The binder covers a mostly greasy patch on a JAB domain-containing protein from Aquirufa aurantiipilula. Two target helices and their adjoining loops form this surface, with charged side chains around its rim. Our binder is a helical minibinder of 91 residues.

The target sequence: MKHSEFVAEIQLKYIPTNIKRRDLGSIRKSDEAYNFLYPLYDQDTIGLTEIFIVVFLNRASRVIGYNIHSIGGITGTVVDIKLILATALKCACSSILISHNHPSGNLEPSKNDKLQTNQLIKALEVFNLDLLDHIIVAPERGDYYSFTDDWLCKSISNS

The starting binder: GRRERRARALIEWILSNPDREKYLEMMESLFEIAEDLLEDAEEEFDDDDDDDDDEERLAILRDRYDNGKEILDAARELDADDDDDERRRRR

At the start, the binder's helix 2 lies across the target's Ile81, Leu85, Leu89 and Phe127. Helix 1 reaches target Lys122 and Val126, while helix 3 meets Val126 and the loop around Cys93. Every structure and binding outcome here is a computational estimate, and none has been measured. Each trial mutates the running best, which is initially the starting binder.

## Trial 1: Position 72

Consider the L72P variant: does predicted binding drop? Yes, it drops steeply. The binder's Leu72 rests against target Val126, and with proline there the complex has no reliable placement. Proline lacks a backbone amide hydrogen, so it probably disrupts helix 3 as well as removing leucine's packing.

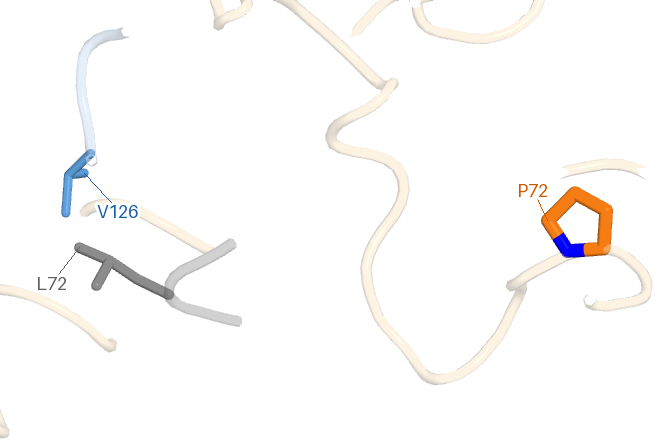
L72P overlaid on the earlier pose near target Val126, with the old side chain gray, the new one orange and target residues blue. Here and below, any dashes link polar atoms that lie close in one sampled model; the description keeps to bonds found in a majority of the models.

## Trial 2: Positions 23 and 30

What are Y23H and L30E together likely to do to binding? Likely diminish it greatly. The binder's Tyr23 hydrogen-bonds to the backbone of target Lys122, and Leu30 nestles among target Lys82, Leu85 and Phe127. The variant docks uncertainly. Burying glutamate's charge seems costly, but the shorter histidine may share the blame.

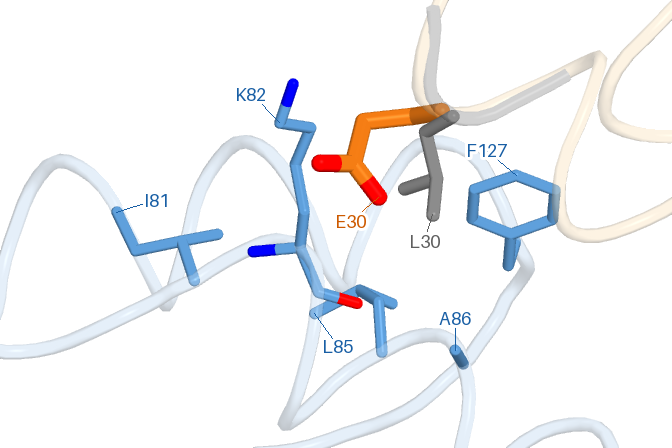
L30E overlaid on the earlier pose, with target Lys82, Leu85 and Phe127.

## Trial 3: Positions 36 and 67

Do D36Y and N67L undermine what the running best does well? Yes, predicted binding suffers badly. The binder's Asp36 has no lasting target contact, whereas Asn67 hydrogen-bonds to the backbone of target Val126. Leucine's side chain cannot do that, and no dependable complex emerges. Either mutation could be responsible.

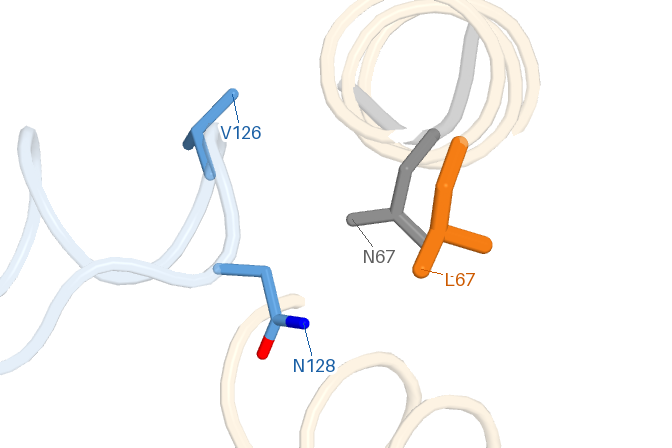
N67L overlaid on the earlier pose, with target Val126 and Asn128.

## Trial 4: Position 3

Take R3S: does computed binding fall? No, it holds steady. The binder's Arg3, in helix 1, only grazes target Asn128, and serine makes no consistent contact. Little seems to be at stake here, and the starting design remains the running best.

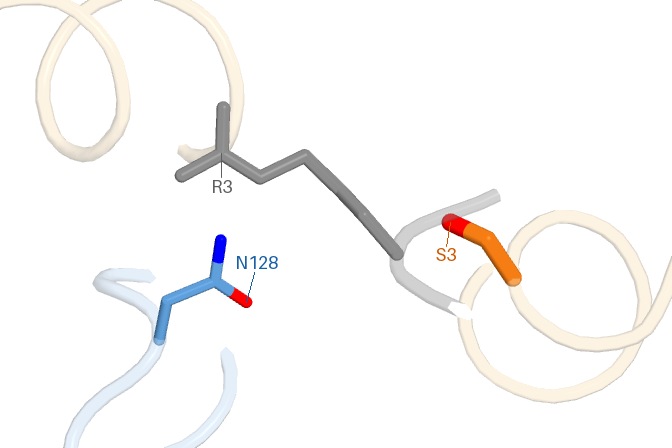
R3S beside target Asn128.

## Trial 5: Position 3 again

What is R3F likely to do to binding? Likely nothing much. Phenylalanine finds no steady partner where arginine brushed target Asn128. Elsewhere, the binder's Asn67 loses its hydrogen bond to target Val126 without evident cost, which cautions against blaming that bond alone for trial 3. We keep Arg3.

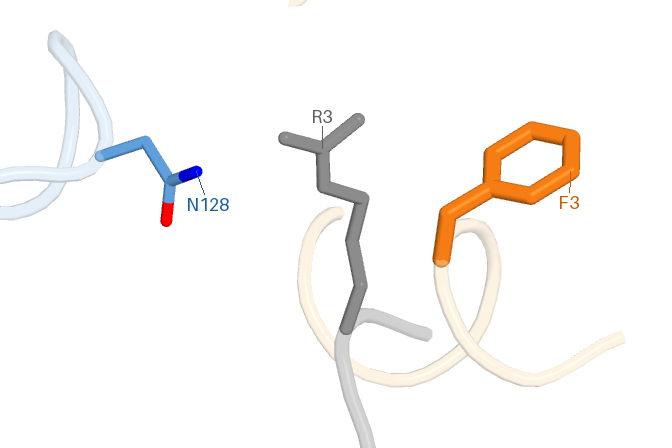
R3F beside target Asn128.

## Trial 6: Position 27

Does M27R undercut the running best? Yes, severely, according to the prediction. The binder's Met27, in helix 2, lies against target Ala123, Val126 and Phe127, none of which can offset a charge. Arginine leaves the binder without a settled position, presumably because its charged tip is poorly solvated there.

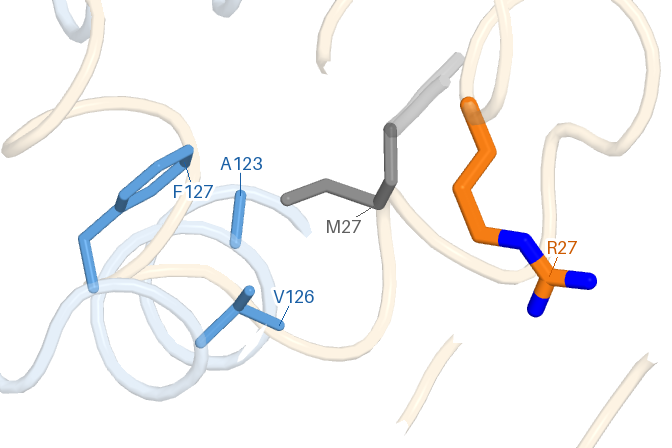
M27R overlaid on the earlier pose, with target Ala123, Val126 and Phe127.

## Trial 7: Positions 10 and 13

Judge L10F with W13G: does predicted binding drop? Yes, sharply. In binder helix 1, Phe10 keeps leucine's contact with target Val126 but not Glu125, and Gly13 scarcely reaches target Lys122, where tryptophan had packed. The binder's Tyr23 also loses its hydrogen bond, and Arg57 and Leu61 lose packing. Glycine may both leave a gap and loosen the helix, though the mutations are not separated.

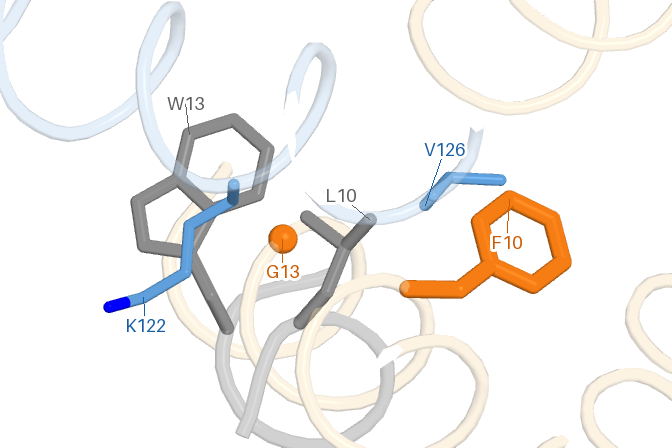
L10F and W13G near target Lys122 and Val126, with the old binder laid onto the new pose.

## Trial 8: Positions 23 and 26

What should Y23K and M26L do to binding? Likely weaken it considerably. The binder's Tyr23 leans on target Lys122 and Met26 on target Ile81, but the variant has no convincing docked arrangement. Lysine removes the ring and may repel Lys122, while branched leucine may fit differently from flexible methionine.

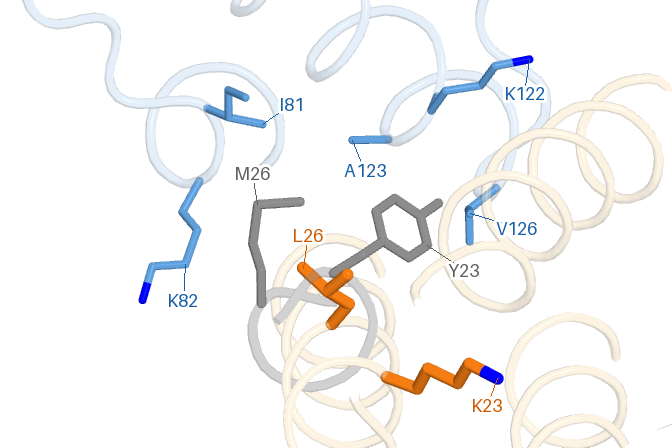
Y23K and M26L overlaid on the earlier pose, with target Ile81 and Lys122.

## Trial 9: Position 68

Does G68W undermine the running best? Yes, the predicted loss is large. The binder's Gly68 brings helix 3 close enough to target Val126 for a hydrogen bond between their backbones. With tryptophan, the placement becomes uncertain, probably because so large a ring cannot fit between the chains.

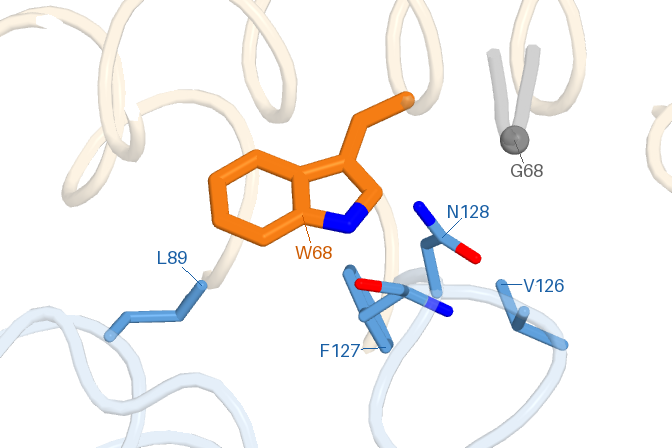
G68W among target Leu89, Val126, Phe127 and Asn128.

## Trial 10: Positions 37 and 64

Now take L37E with R64K: does modelled binding decline? Yes, a long way. The binder's Leu37 covers target Leu89 and Lys90. Arg64 lies along target Leu89, Phe127 and Leu129 and hydrogen-bonds to the Cys93 backbone. The variant yields no trustworthy complex. Glutamate is a poor cover for Leu89, and lysine lacks arginine's flat end, so either may contribute.

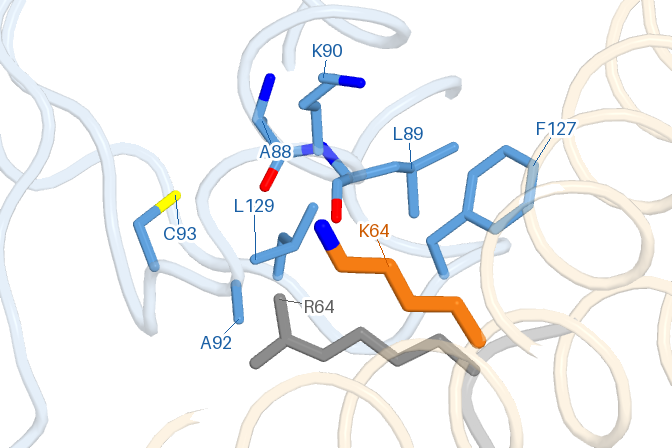
R64K overlaid on the earlier pose, with target Leu89, Cys93, Phe127 and Leu129.

## Trial 11: Positions 13 and 64

What are W13E and R64I likely to do to binding? Likely reduce it heavily. The binder gives up tryptophan's ring against target Lys122, and isoleucine's side chain cannot replace arginine's hydrogen bond to target Cys93. The docking is unresolved, and this pair alone cannot tell us which loss matters.

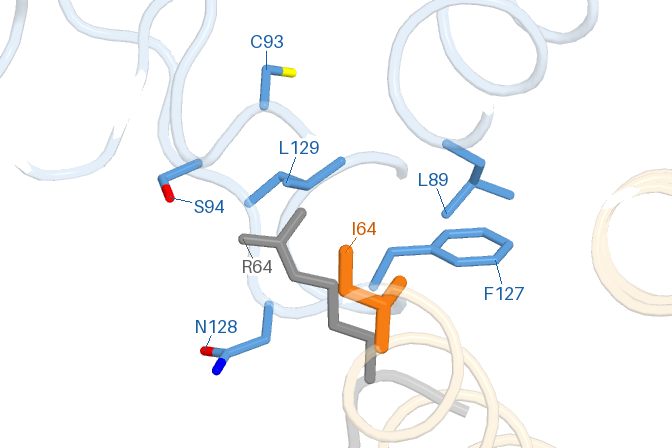
R64I among target Leu89, Cys93, Phe127 and Leu129.

## Trial 12: Position 13 alone

Does W13E by itself undermine the running best? Yes, predicted binding is far weaker. The binder's Glu13 still touches target Lys122 and even forms a salt bridge with it, but sits near the like charge of target Glu125. An exposed ion pair apparently cannot replace tryptophan's broad surface. This mutation could account for trial 11, leaving R64I's effect unknown.

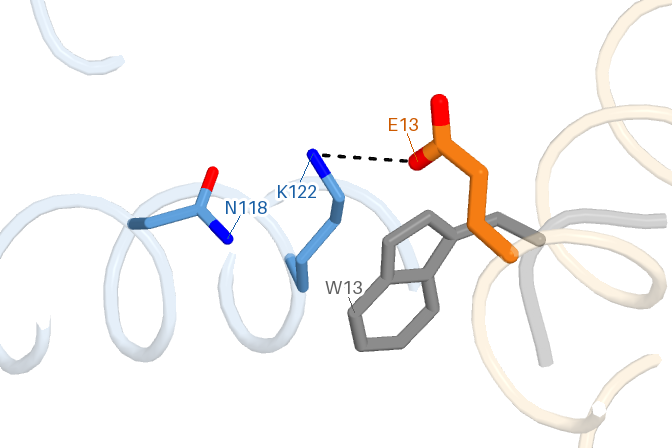
W13E with target Asn118 and Lys122.

## Trial 13: Positions 29 and 68

Judge S29E with G68A: does predicted binding drop? No, it climbs a great deal. Where the binder's Ser29 hydrogen-bonded to target Lys82, Glu29 packs against it and forms a salt bridge. Ala68 keeps the backbone bond to target Val126 and tucks its methyl against Val126 and Phe127. Binder Met26, Leu30 and Ile33 gain contacts, while Met27, Phe31 and Arg57 lose some.

Charge pairing, a filled gap and a steadier helix could all help, and we cannot divide the credit. Both mutations enter the new running best.

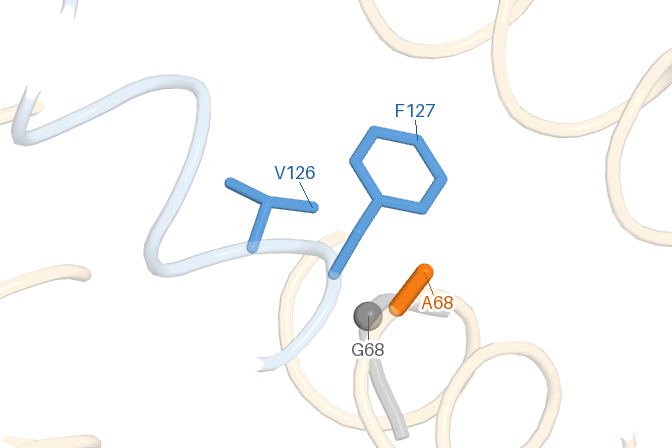
G68A against target Val126 and Phe127.

## Trial 14: Position 27 again

What is M27F likely to do to binding? Likely very little. Phenylalanine touches target Ala123 and Val126, as methionine does in the running best. The binder's Tyr23 shifts its hydrogen bond from target Lys122 to Gln119, and Leu72 leaves target Val126. The site seems to accept either nonpolar residue, and Met27 stays.

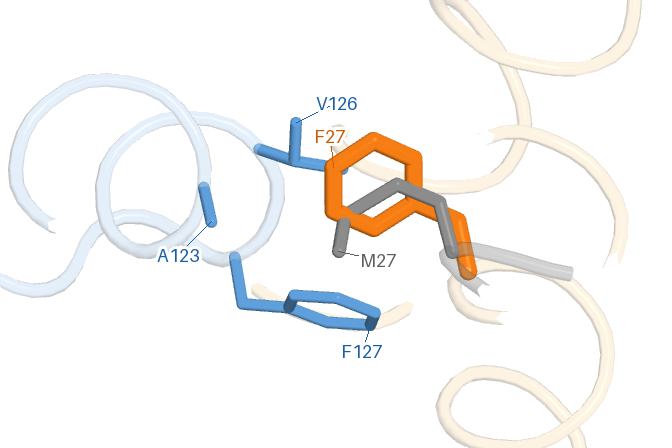
M27F with target Ala123, Val126 and Phe127.

## Trial 15: Position 30

Does L30F undermine the running best? Yes, the computed setback is large. The binder's Phe30 touches the same target residues as leucine: Leu85, Ala86, Leu89 and Phe127. Binder Glu29 and Ile33 lose packing, however, while Leu37 and Arg57 pick up target Lys90. The ring may wedge helix 2 out of position, though the contacts do not fully explain the size of the loss.

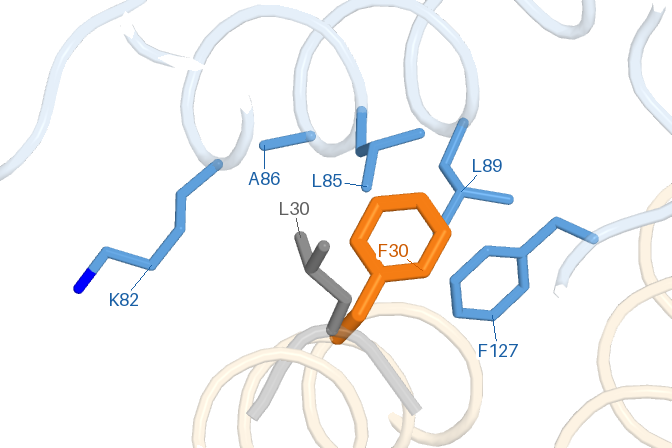
L30F among target Leu85, Ala86, Leu89 and Phe127.

## Trial 16: Position 30 again

Consider L30I: does predicted binding slip? No, it stays about level. The binder's Ile30 keeps target Leu85 and Phe127, trading Ala86 and Leu89 for Lys82, and binder Met27 regains Phe127. A nonpolar side chain of leucine's size appears to suit this pocket. With no clear gain, Leu30 remains.

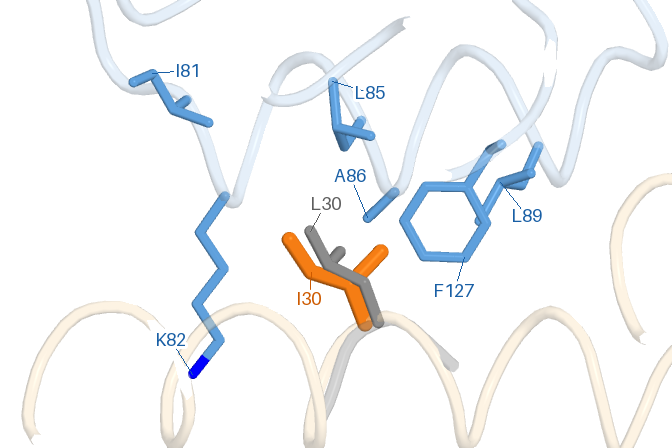
L30I among target Lys82, Leu85 and Phe127.

## Trial 17: Positions 30 and 68

What are L30W and A68L likely to do to binding? Likely diminish it drastically. The binder's Leu30 and Ala68 both touch target Phe127, and enlarging them together leaves no well-defined complex. Crowding would fit the earlier L30F and G68W results, but neither mutation is tested alone.

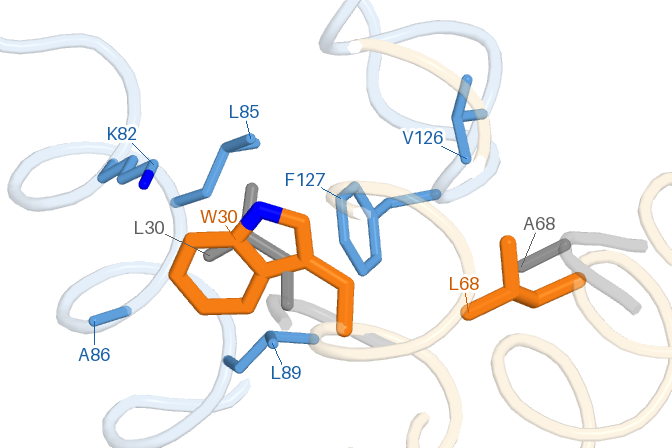
L30W and A68L with target Leu85, Leu89, Val126 and Phe127.

## Trial 18: Position 64

Does R64H undermine what the running best does well? No, it builds on it, and predicted binding improves. The binder's His64 retains arginine's hydrogen bond to the target Cys93 backbone and its packing on Leu129, giving up Phe127 for Leu89 and Ala92. Binder Ala34, Leu37 and Ile60 gain contacts, while Ile33 loses target Ala86. A compact ring that can still donate a hydrogen bond plausibly fits this nonpolar corner better. The mutation is kept.

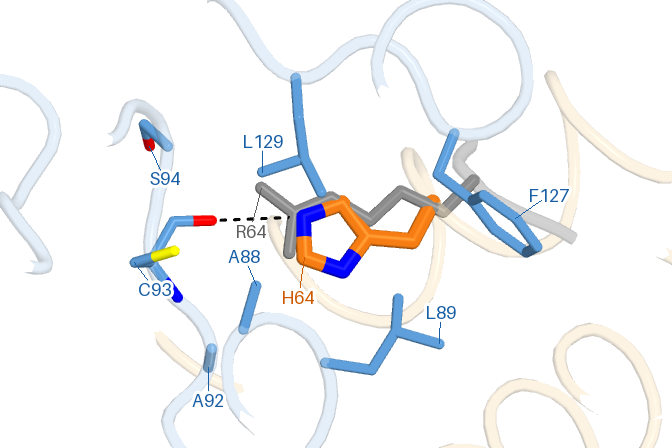
R64H with target Leu89, Ala92, Cys93 and Leu129.

## What this target wants

The best design overall carries S29E, R64H and G68A. It has a confidently modelled interface and is predicted to bind far better than the start.

Its sequence: GRRERRARALIEWILSNPDREKYLEMMEELFEIAEDLLEDAEEEFDDDDDDDDDEERLAILRDHYDNAKEILDAARELDADDDDDERRRRR

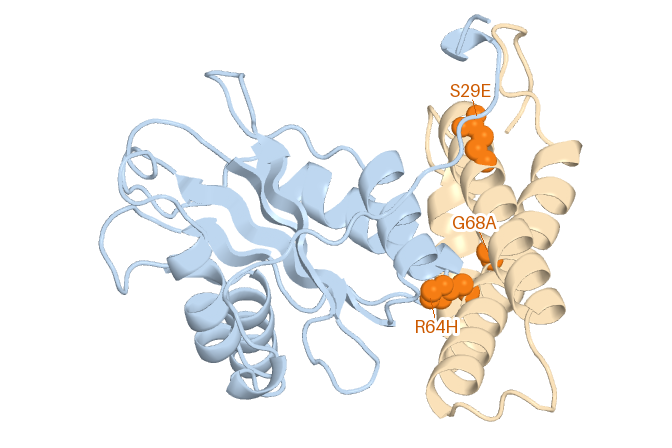
The final complex, with the target pale blue, the binder pale orange and side chains that differ from the start as orange spheres.

The predictions favor a closely fitted nonpolar core over the target's Leu85, Leu89, Val126 and Phe127. On the binder, that means leucine or isoleucine at 30, methionine or phenylalanine at 27, and leucine at 72. Position 68 calls for a small residue that lets the backbones meet, with alanine in the best design.

Around that core, the predictions favor binder Trp13 against target Lys122, His64 bonding to the target Cys93 backbone, and, in company with Ala68, Glu29 facing target Lys82. The binder's Leu10, Tyr23, Met26, Leu37 and Asn67 also line the interface, but change only in paired mutations, so their individual needs are less certain. Position 3 tolerates both replacements tried.

The predictions argue against charge in the greasy core, large rings at 30 or 68, proline in helix 3, and giving up Trp13's broad surface for a salt bridge.